Side-chain swaps in a nanobody designed against a HicA family toxin

The target was a type II toxin-antitoxin system HicA family toxin from Thermoproteota: MPVGRRYTAYRRVVEELGLRQLDVYRYKDHDELRLLTPSGEVKLVKLPRRRDEMTVEEFREFLRRELGL

The starting binder was a nanobody of 122 residues: QVQLVESGGGLVQAGGSLRLSCAASGFTSDDYIVAWFRRAPGKEREFVAAIALKGGITLYTDSVKGRFTISRDHAKNTVSLQMNSLRPEDTAVYYCAAVDLSFGTYATYKYWGQGTRVTVSA

Modelled complex:
Amino acid sequence: MPVGRRYTAYRRVVEELGLRQLDVYRYKDHDELRLLTPSGEVKLVKLPRRRDEMTVEEFREFLRRELGL
Amino acid sequence: QVQLVESGGGLVQAGGSLRLSCAASGFTSDDYIVAWFRRAPGKEREFVAAIALKGGITLYTDSVKGRFTISRDHAKNTVSLQMNSLRPEDTAVYYCAAVDLSFGTYATYKYWGQGTRVTVSA
């Protein structure tokens, strides 16, 4: 199964928050996202788990909290 | 060594259009974001639009969405900002800037052009 189809909902959340996903770094126990923010800044966000181990709502709330949105 | 040179500024009536160009040299890969910032007299520099050279991802500040388009001409090593439906509040010096996305501890806009002046008259 193509990876992009599995993660489309998570990328949509990123875009709904006004962000752009530049890169995803996948580690054994978590993912990191490199994000372009609405102020033009680039931030690296370390998730507590891999995206597929988080519900879409957990993912949204984590990003909102971590980025002060 | 990365160098950025803006061009295309000028005087235009409200409702008009201008196309700014940022000539970039010294990029050794597509691992850069190129962005336009602007500074109006007496104000802080603000983000306008960005394009990631790898993959073409774009982002715009809310006040320019639907009016401005950032694009890359790969053949000419330029990044352009097409500015339509210009308003007097778009009057500013526009700067091209770049951030290197290569692996490192942080990514900041390290490379800046000299600026090109845009004046939008009522």

The site lay mostly on the target's strands, where the nonpolar Leu22, Leu36, Val42 and Leu44 sat among the basic Arg20, Arg34 and Lys43. It also took in the loop at Pro38 and Ser39, and the adjoining Gly40. Numbering here runs sequentially along each chain and follows no antibody convention.

All structures and changes in binding were computed, by a model that judged predicted interfaces, and none was measured. Each step altered the nanobody and was compared with the baseline, the best design up to that point.

Step 1 made the swap p.Phe103Tyr in CDR3, the third binding loop. The starting design could not be placed reliably on the target, so Phe103 had no known partners. The variant scored about level with the baseline and was set aside. Its placement was also uncertain, and the added hydroxyl made no evident difference.

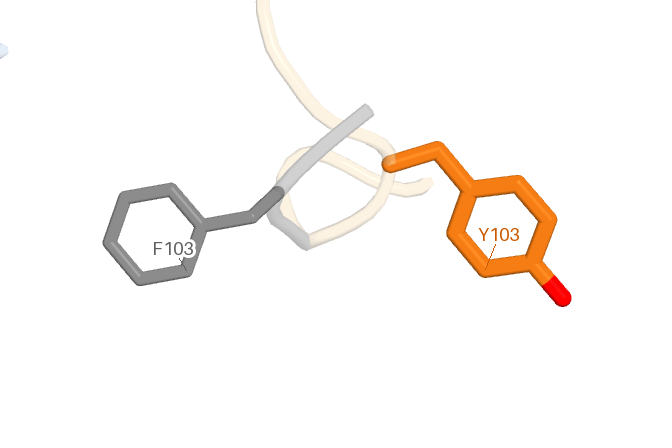
The swap p.Phe103Tyr, with the old binder laid onto the new pose, the old side chain gray and the new one orange; target residues, blue in these close-ups, are too distant to be drawn here. In every panel, a dashed line is a polar contact in that particular model; the discussion ignores those that don't recur across predictions.

Step 2 combined p.Ile33Thr in CDR1 with p.Leu101Phe and p.Phe103Leu in CDR3. None of the old residues had an assignable contact. This variant scored below the baseline and was dropped. It still lacked a dependable pose, so the loss could not be traced to the more polar threonine or to either change of shape in CDR3.

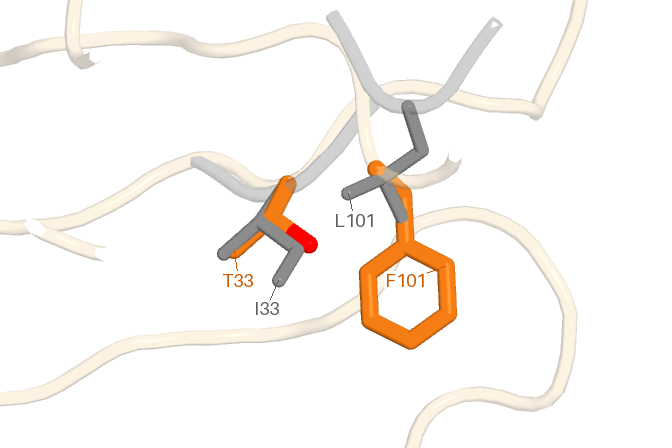
The swaps p.Leu101Phe and p.Ile33Thr, with the old binder laid onto the new pose and no target residue in range.

In step 3, p.Leu101Ile changed a single CDR3 residue whose partners were unknown. The result came in below the baseline, again with an uncertain pose. Isoleucine is the same size as leucine but branches nearer the backbone, which suggested that shape mattered here.

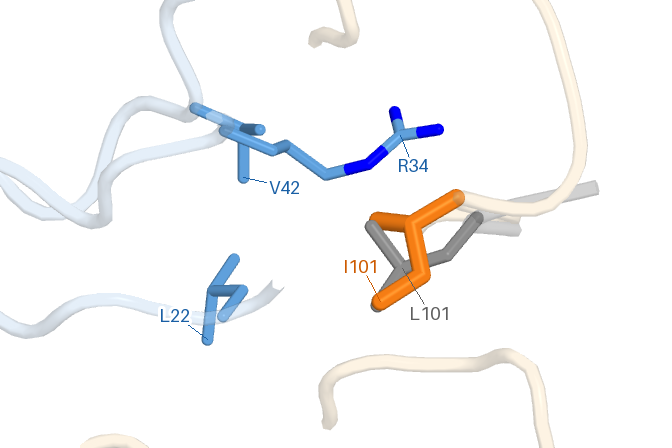
The swap p.Leu101Ile beside target Leu22, Arg34 and Val42.

Step 4 brought together p.Ile33Val in CDR1 and p.Ala107Phe and p.Tyr109Asn in CDR3, all at positions without established contacts. It scored roughly even with the baseline, which stayed in place. No trustworthy pose emerged, and the swaps could have been individually neutral or could have offset one another.

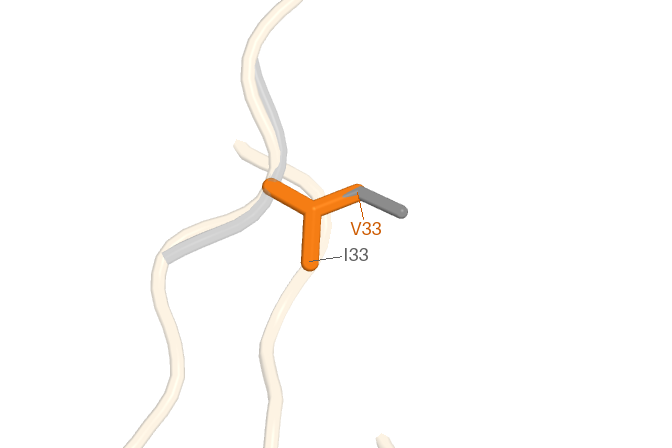
The swap p.Ile33Val, with the old binder laid onto the new pose and no target residue near enough to draw.

Step 5 moved to CDR2 with p.Leu59Trp, replacing a leucine whose place against the target was still undefined. The variant scored below the baseline. Tryptophan added considerable bulk, but without a reliable pose there were no contacts to explain the decline.

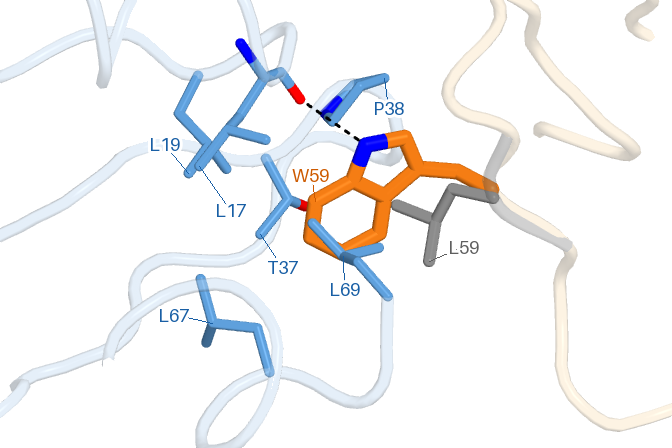
The swap p.Leu59Trp, with the old binder laid onto the new pose, near target residues including Leu19, Thr37 and Pro38.

Step 6 applied p.Ile33Val alone, to the CDR1 isoleucine that had no assignable partner. This design scored above the baseline and replaced it. The nanobody now took a well-defined pose, with Val33 against target Val42. Valine kept the branched, nonpolar character of isoleucine with one carbon fewer, so it probably fitted a space too tight for the longer residue. In hindsight, one or both of the other swaps in step 4 had apparently cancelled this gain.

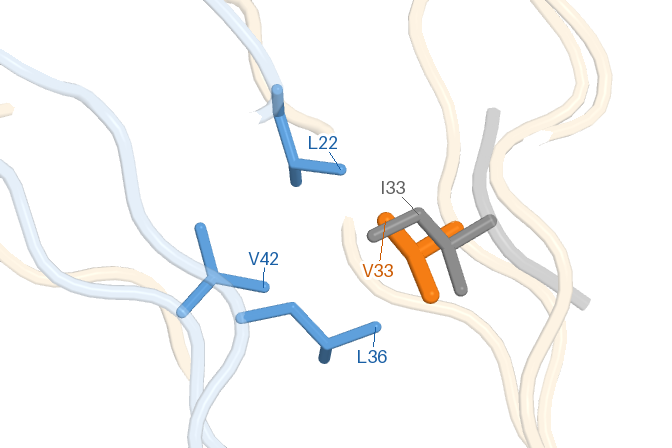
The swap p.Ile33Val with target Leu22, Leu36 and Val42.

Step 7 repeated p.Leu59Trp on the Val33 baseline, where Leu59 rested against target Arg20 and Leu36. The score fell far below the baseline, and the pose became uncertain again. Leucine can pack against both another leucine and the hydrocarbon stem of an arginine, and the broad, rigid indole was probably too large for that space.

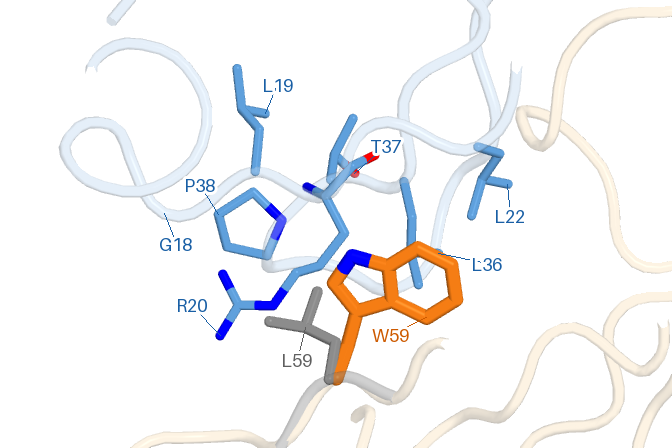
The swap p.Leu59Trp, laid onto the earlier design's pose, among target residues including Arg20, Leu36 and Pro38.

Step 8 combined p.Val33Thr, p.Leu59Glu and p.Tyr106Lys, one in each binding loop. Val33 had touched target Val42, Leu59 had touched target Arg20 and Leu36, and Tyr106 had only grazed target Glu41. Together they scored far below the baseline, and the variant could not be placed with confidence. Opposite charges near target Arg20 and Glu41 might have looked attractive, but making two nonpolar contacts polar plausibly cost more. No single swap could be blamed.

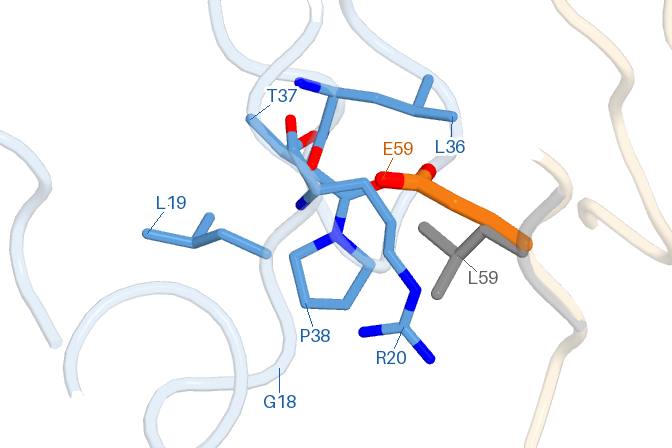
The swap p.Leu59Glu, laid onto the earlier design's pose, with target residues including Arg20 and Leu36.

In step 9, p.Ala107Leu enlarged a CDR3 residue that had only just reached target Val42. The variant scored above the baseline, and Leu107 was carried forward with Val33. The leucine now made a full packing contact with target Val42. It probably covered nonpolar surface that the lone methyl group of alanine had left exposed.

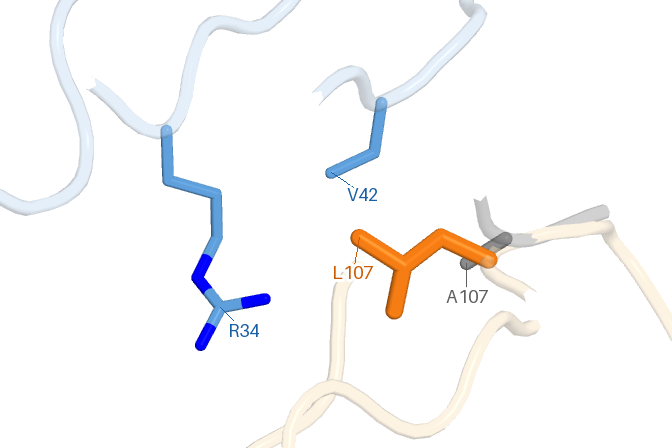
The swap p.Ala107Leu beside target Arg34 and Val42.

Step 10 made p.Thr58Leu and p.Leu59Phe in CDR2, along with p.Leu107Asn. Thr58 had formed a backbone hydrogen bond to target Arg20, Leu59 had lain against target Arg20 and Leu36, and Leu107 against target Val42. The combination scored well below the baseline. Leu58 only brushed target Arg20, with the hydrogen bond gone, while the polar Asn107 still met target Val42. Phe59 kept the leucine's partners and added target Thr37 and Pro38, but the binder's Ala50 lost touch with target Leu36. The lost contacts or the amide on a nonpolar surface could each have contributed.

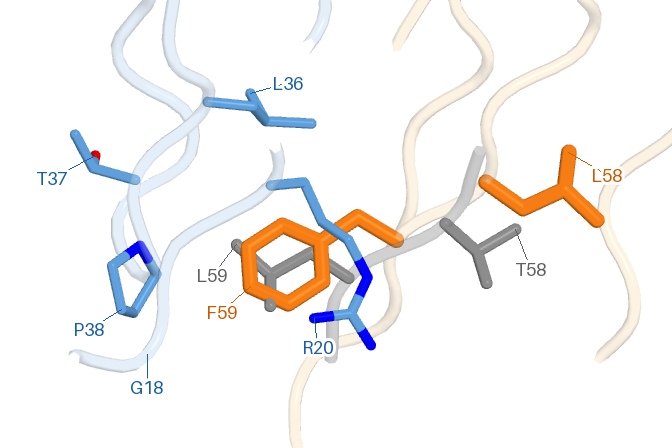
The swaps p.Leu59Phe and p.Thr58Leu with target Gly18, Arg20, Leu36, Thr37 and Pro38.

Step 11 joined p.Val33Leu to p.Thr58Gln and p.Leu59Gln. The old residues had supplied, respectively, the contact with target Val42, the backbone bond to target Arg20, and the packing against target Arg20 and Leu36. This variant landed far below the baseline and had no dependable pose. Crowding at position 33 or added polarity at 59 could have been responsible, though neither was separated from the change at 58.

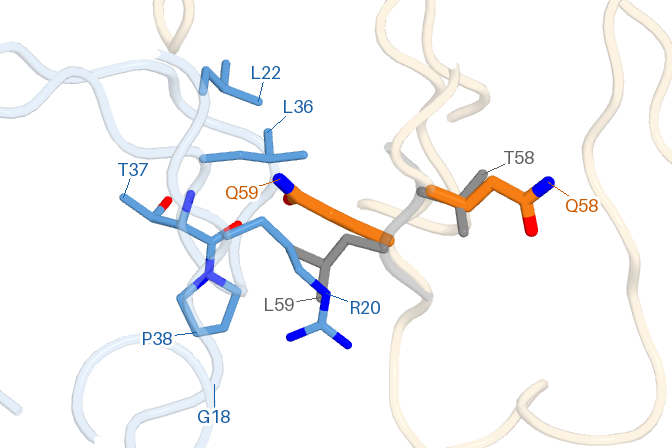
The swaps p.Leu59Gln and p.Thr58Gln, laid onto the earlier design's pose, near target residues including Arg20, Leu22 and Leu36.

Step 12 comprised p.Ala52Val and p.Thr58His in CDR2 and p.Tyr109Val in CDR3. Ala52 had lightly touched target Leu22, and Thr58 had made its backbone bond to target Arg20. Tyr109 had lain against target Gly40 and hydrogen-bonded to its backbone. The design scored far below the baseline, and its placement became unreliable. Valine could offer neither the reach nor the hydroxyl of tyrosine, although the larger CDR2 residues might also have interfered.

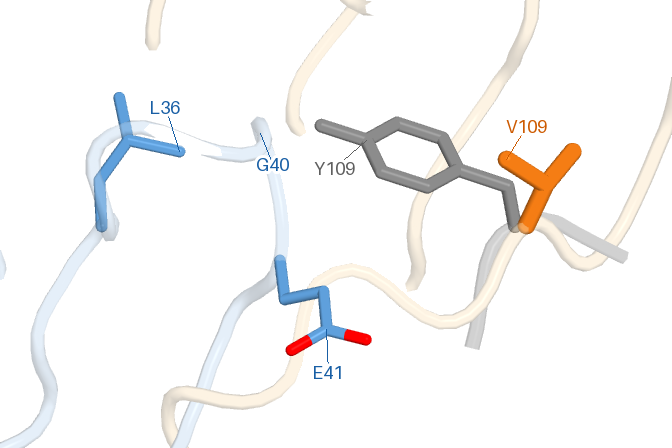
The swap p.Tyr109Val, laid onto the earlier design's pose, with target Leu36, Gly40 and Glu41.

In step 13, p.Tyr109Ala alone removed the ring and hydroxyl that had engaged target Gly40. That one swap put the score far below the baseline. Ala109 made no consistent contact, and the nanobody adopted a different pose. Glycine leaves its backbone open to a flat ring and a hydrogen-bonding group, so tyrosine probably suited this spot and helped fix the binder's orientation. Its removal may also have held back step 4.

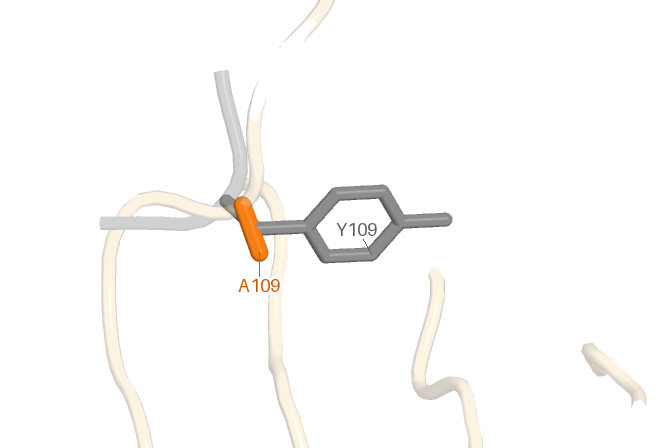
The swap p.Tyr109Ala, with the old binder laid onto the new pose and no target residue close enough to appear.

Step 14 tried p.Leu59Ile at the contact with target Arg20 and Leu36. The two designs scored about the same, so Leu59 was retained. Ile59 kept both partners and also reached target Thr37 and Pro38. An aliphatic residue of equal size seemed to be tolerated, but the extra contacts brought no clear gain in predicted binding.

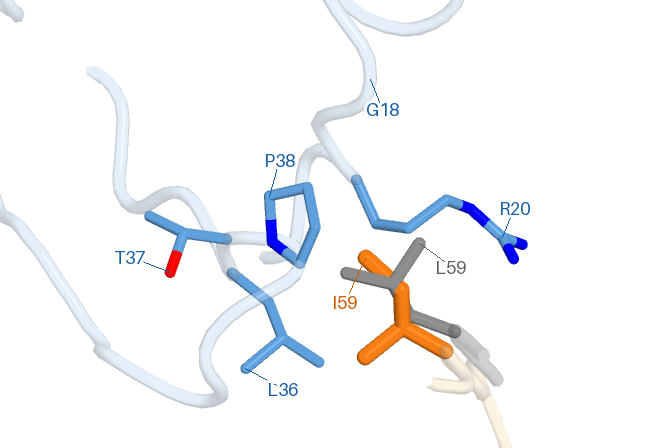
The swap p.Leu59Ile with target Gly18, Arg20, Leu36, Thr37 and Pro38.

Step 15 combined p.Thr58Asn, p.Leu101Met and p.Tyr109Val. Thr58 had bonded to target Arg20 and Tyr109 to target Gly40, while Leu101 had packed against target Arg34 and Val42 and made a backbone hydrogen bond to that arginine. The variant scored far below the baseline, with no reliable pose. After step 13, loss of the tyrosine was a plausible cause, but the effects of asparagine and the more flexible methionine remained unresolved.

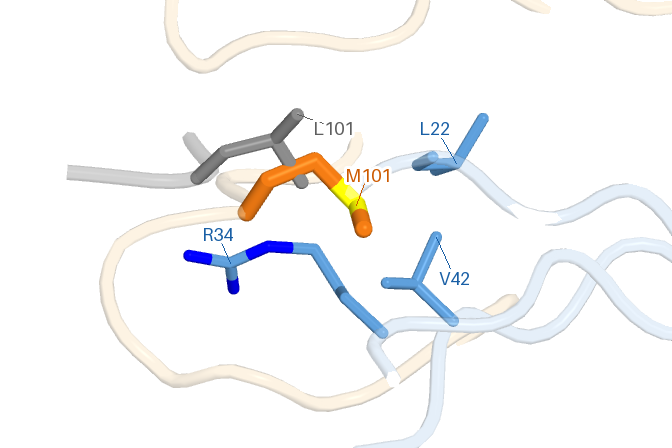
The swap p.Leu101Met, laid onto the earlier design's pose, beside target Leu22, Arg34 and Val42.

Step 16 applied p.Leu59Phe by itself to the leucine lying against target Arg20 and Leu36. Its score was far below the baseline. Phe59 touched the same target residues as Ile59 had, Arg20, Leu36, Thr37 and Pro38, yet the binder's Ala50 again parted from target Leu36. The ring may have propped CDR2 away from the strand, which would agree with the tryptophan results and could account for much of step 10. Touching more residues did not amount to a better fit.

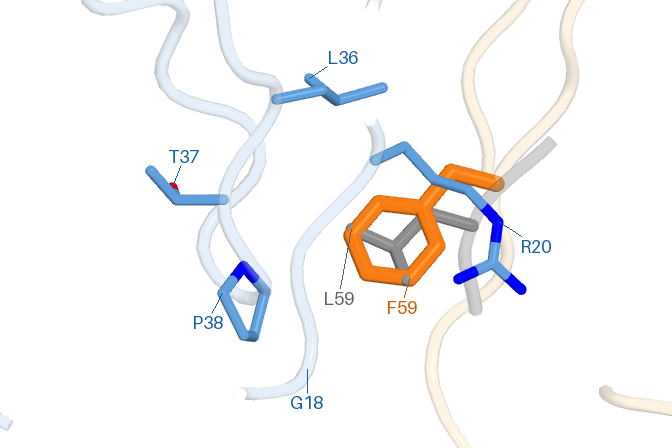
The swap p.Leu59Phe among target Gly18, Arg20, Leu36, Thr37 and Pro38.

In step 17, p.Ile57Trp replaced a CDR2 residue that had nestled against target Arg20 and Leu22. The variant scored well below the baseline and could no longer be placed reliably. The indole probably needed more room than this surface offered, although no other replacement was tried here.

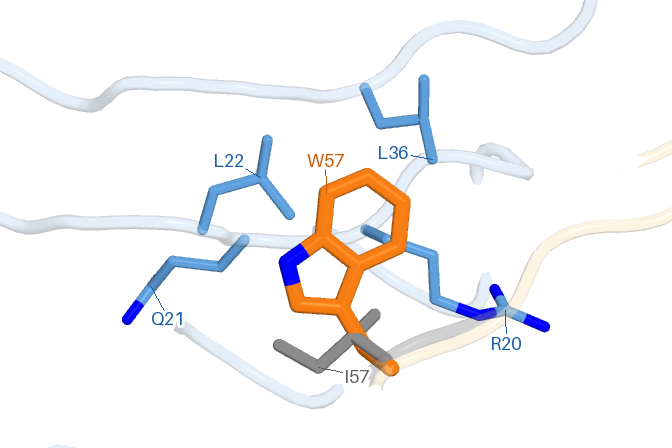
The swap p.Ile57Trp, laid onto the earlier design's pose, with target Arg20, Gln21, Leu22 and Leu36.

Step 18 made three CDR3 swaps, p.Phe103Ser, p.Leu107Tyr and p.Lys110Arg. Leu107 had rested on target Val42, whereas Phe103 and Lys110 had no persistent partners. This design scored above the baseline and took its place. Tyr107 kept the contact with target Val42, packed against target Arg34 and Lys43, and hydrogen-bonded to that arginine. Ser103 and Arg110 made no lasting contact. Tyrosine was the likeliest contributor, since its ring can lie along basic side chains while its hydroxyl accepts a hydrogen bond, but it was not tested alone.

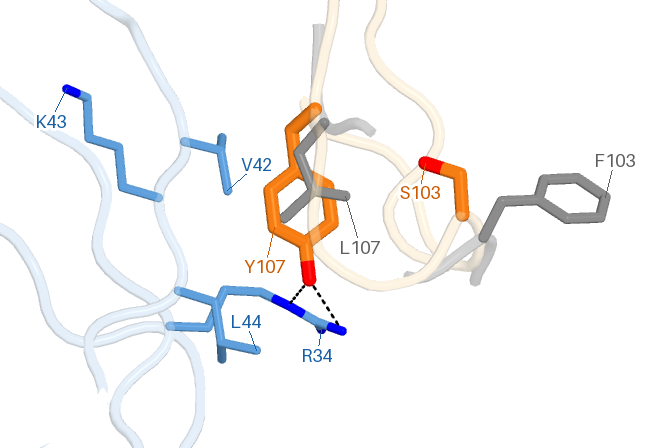
The swaps p.Leu107Tyr and p.Phe103Ser with target Arg34, Val42, Lys43 and Leu44.

The design from step 18 was the best of the series. It differed from the start by p.Ile33Val, p.Phe103Ser, p.Ala107Tyr and p.Lys110Arg, scored far above it, and had a confidently predicted interface.

Its sequence was: QVQLVESGGGLVQAGGSLRLSCAASGFTSDDYVVAWFRRAPGKEREFVAAIALKGGITLYTDSVKGRFTISRDHAKNTVSLQMNSLRPEDTAVYYCAAVDLSSGTYYTYRYWGQGTRVTVSA

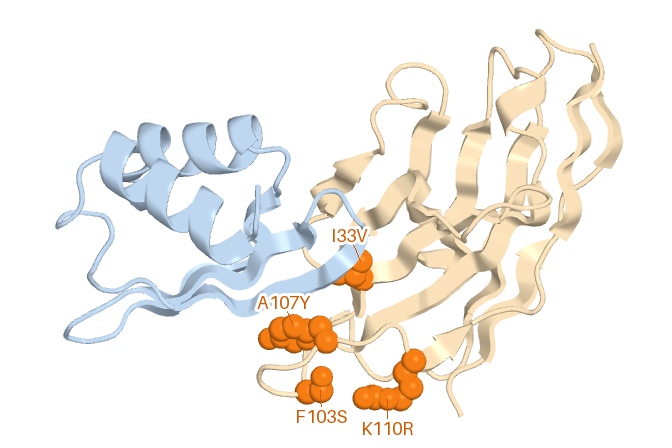
The whole final complex, with the target pale blue, the binder pale orange and the side chains that differ from the start as orange spheres.

The predictions favored a binder that covered the target's nonpolar strands with closely sized aliphatic residues. Binder Val33 and Leu101 met target Val42, Ile57 met target Arg20 and Leu22, and Ala50 and Leu59 shared target Leu36. Valine was preferred to isoleucine at position 33, while leucine and isoleucine served about equally at 59. Binder Thr58 and Leu101 added backbone hydrogen bonds to target Arg20 and Arg34, respectively.

Tyrosine was favored at binder position 109, against target Gly40. Position 107 did better with more than an alanine, and in the best design its tyrosine spanned target Arg34, Val42 and Lys43. The binder's framework Phe47 lay on target Ser39 and Gly40, and its Thr105 on target Leu44, though neither was varied. The clearest things to avoid were large aromatic rings at binder positions 57 and 59 and the loss of Tyr109. Polar residues at 33 and 59 and replacements of Thr58 also fared poorly in the predictions, but were seen only alongside other swaps.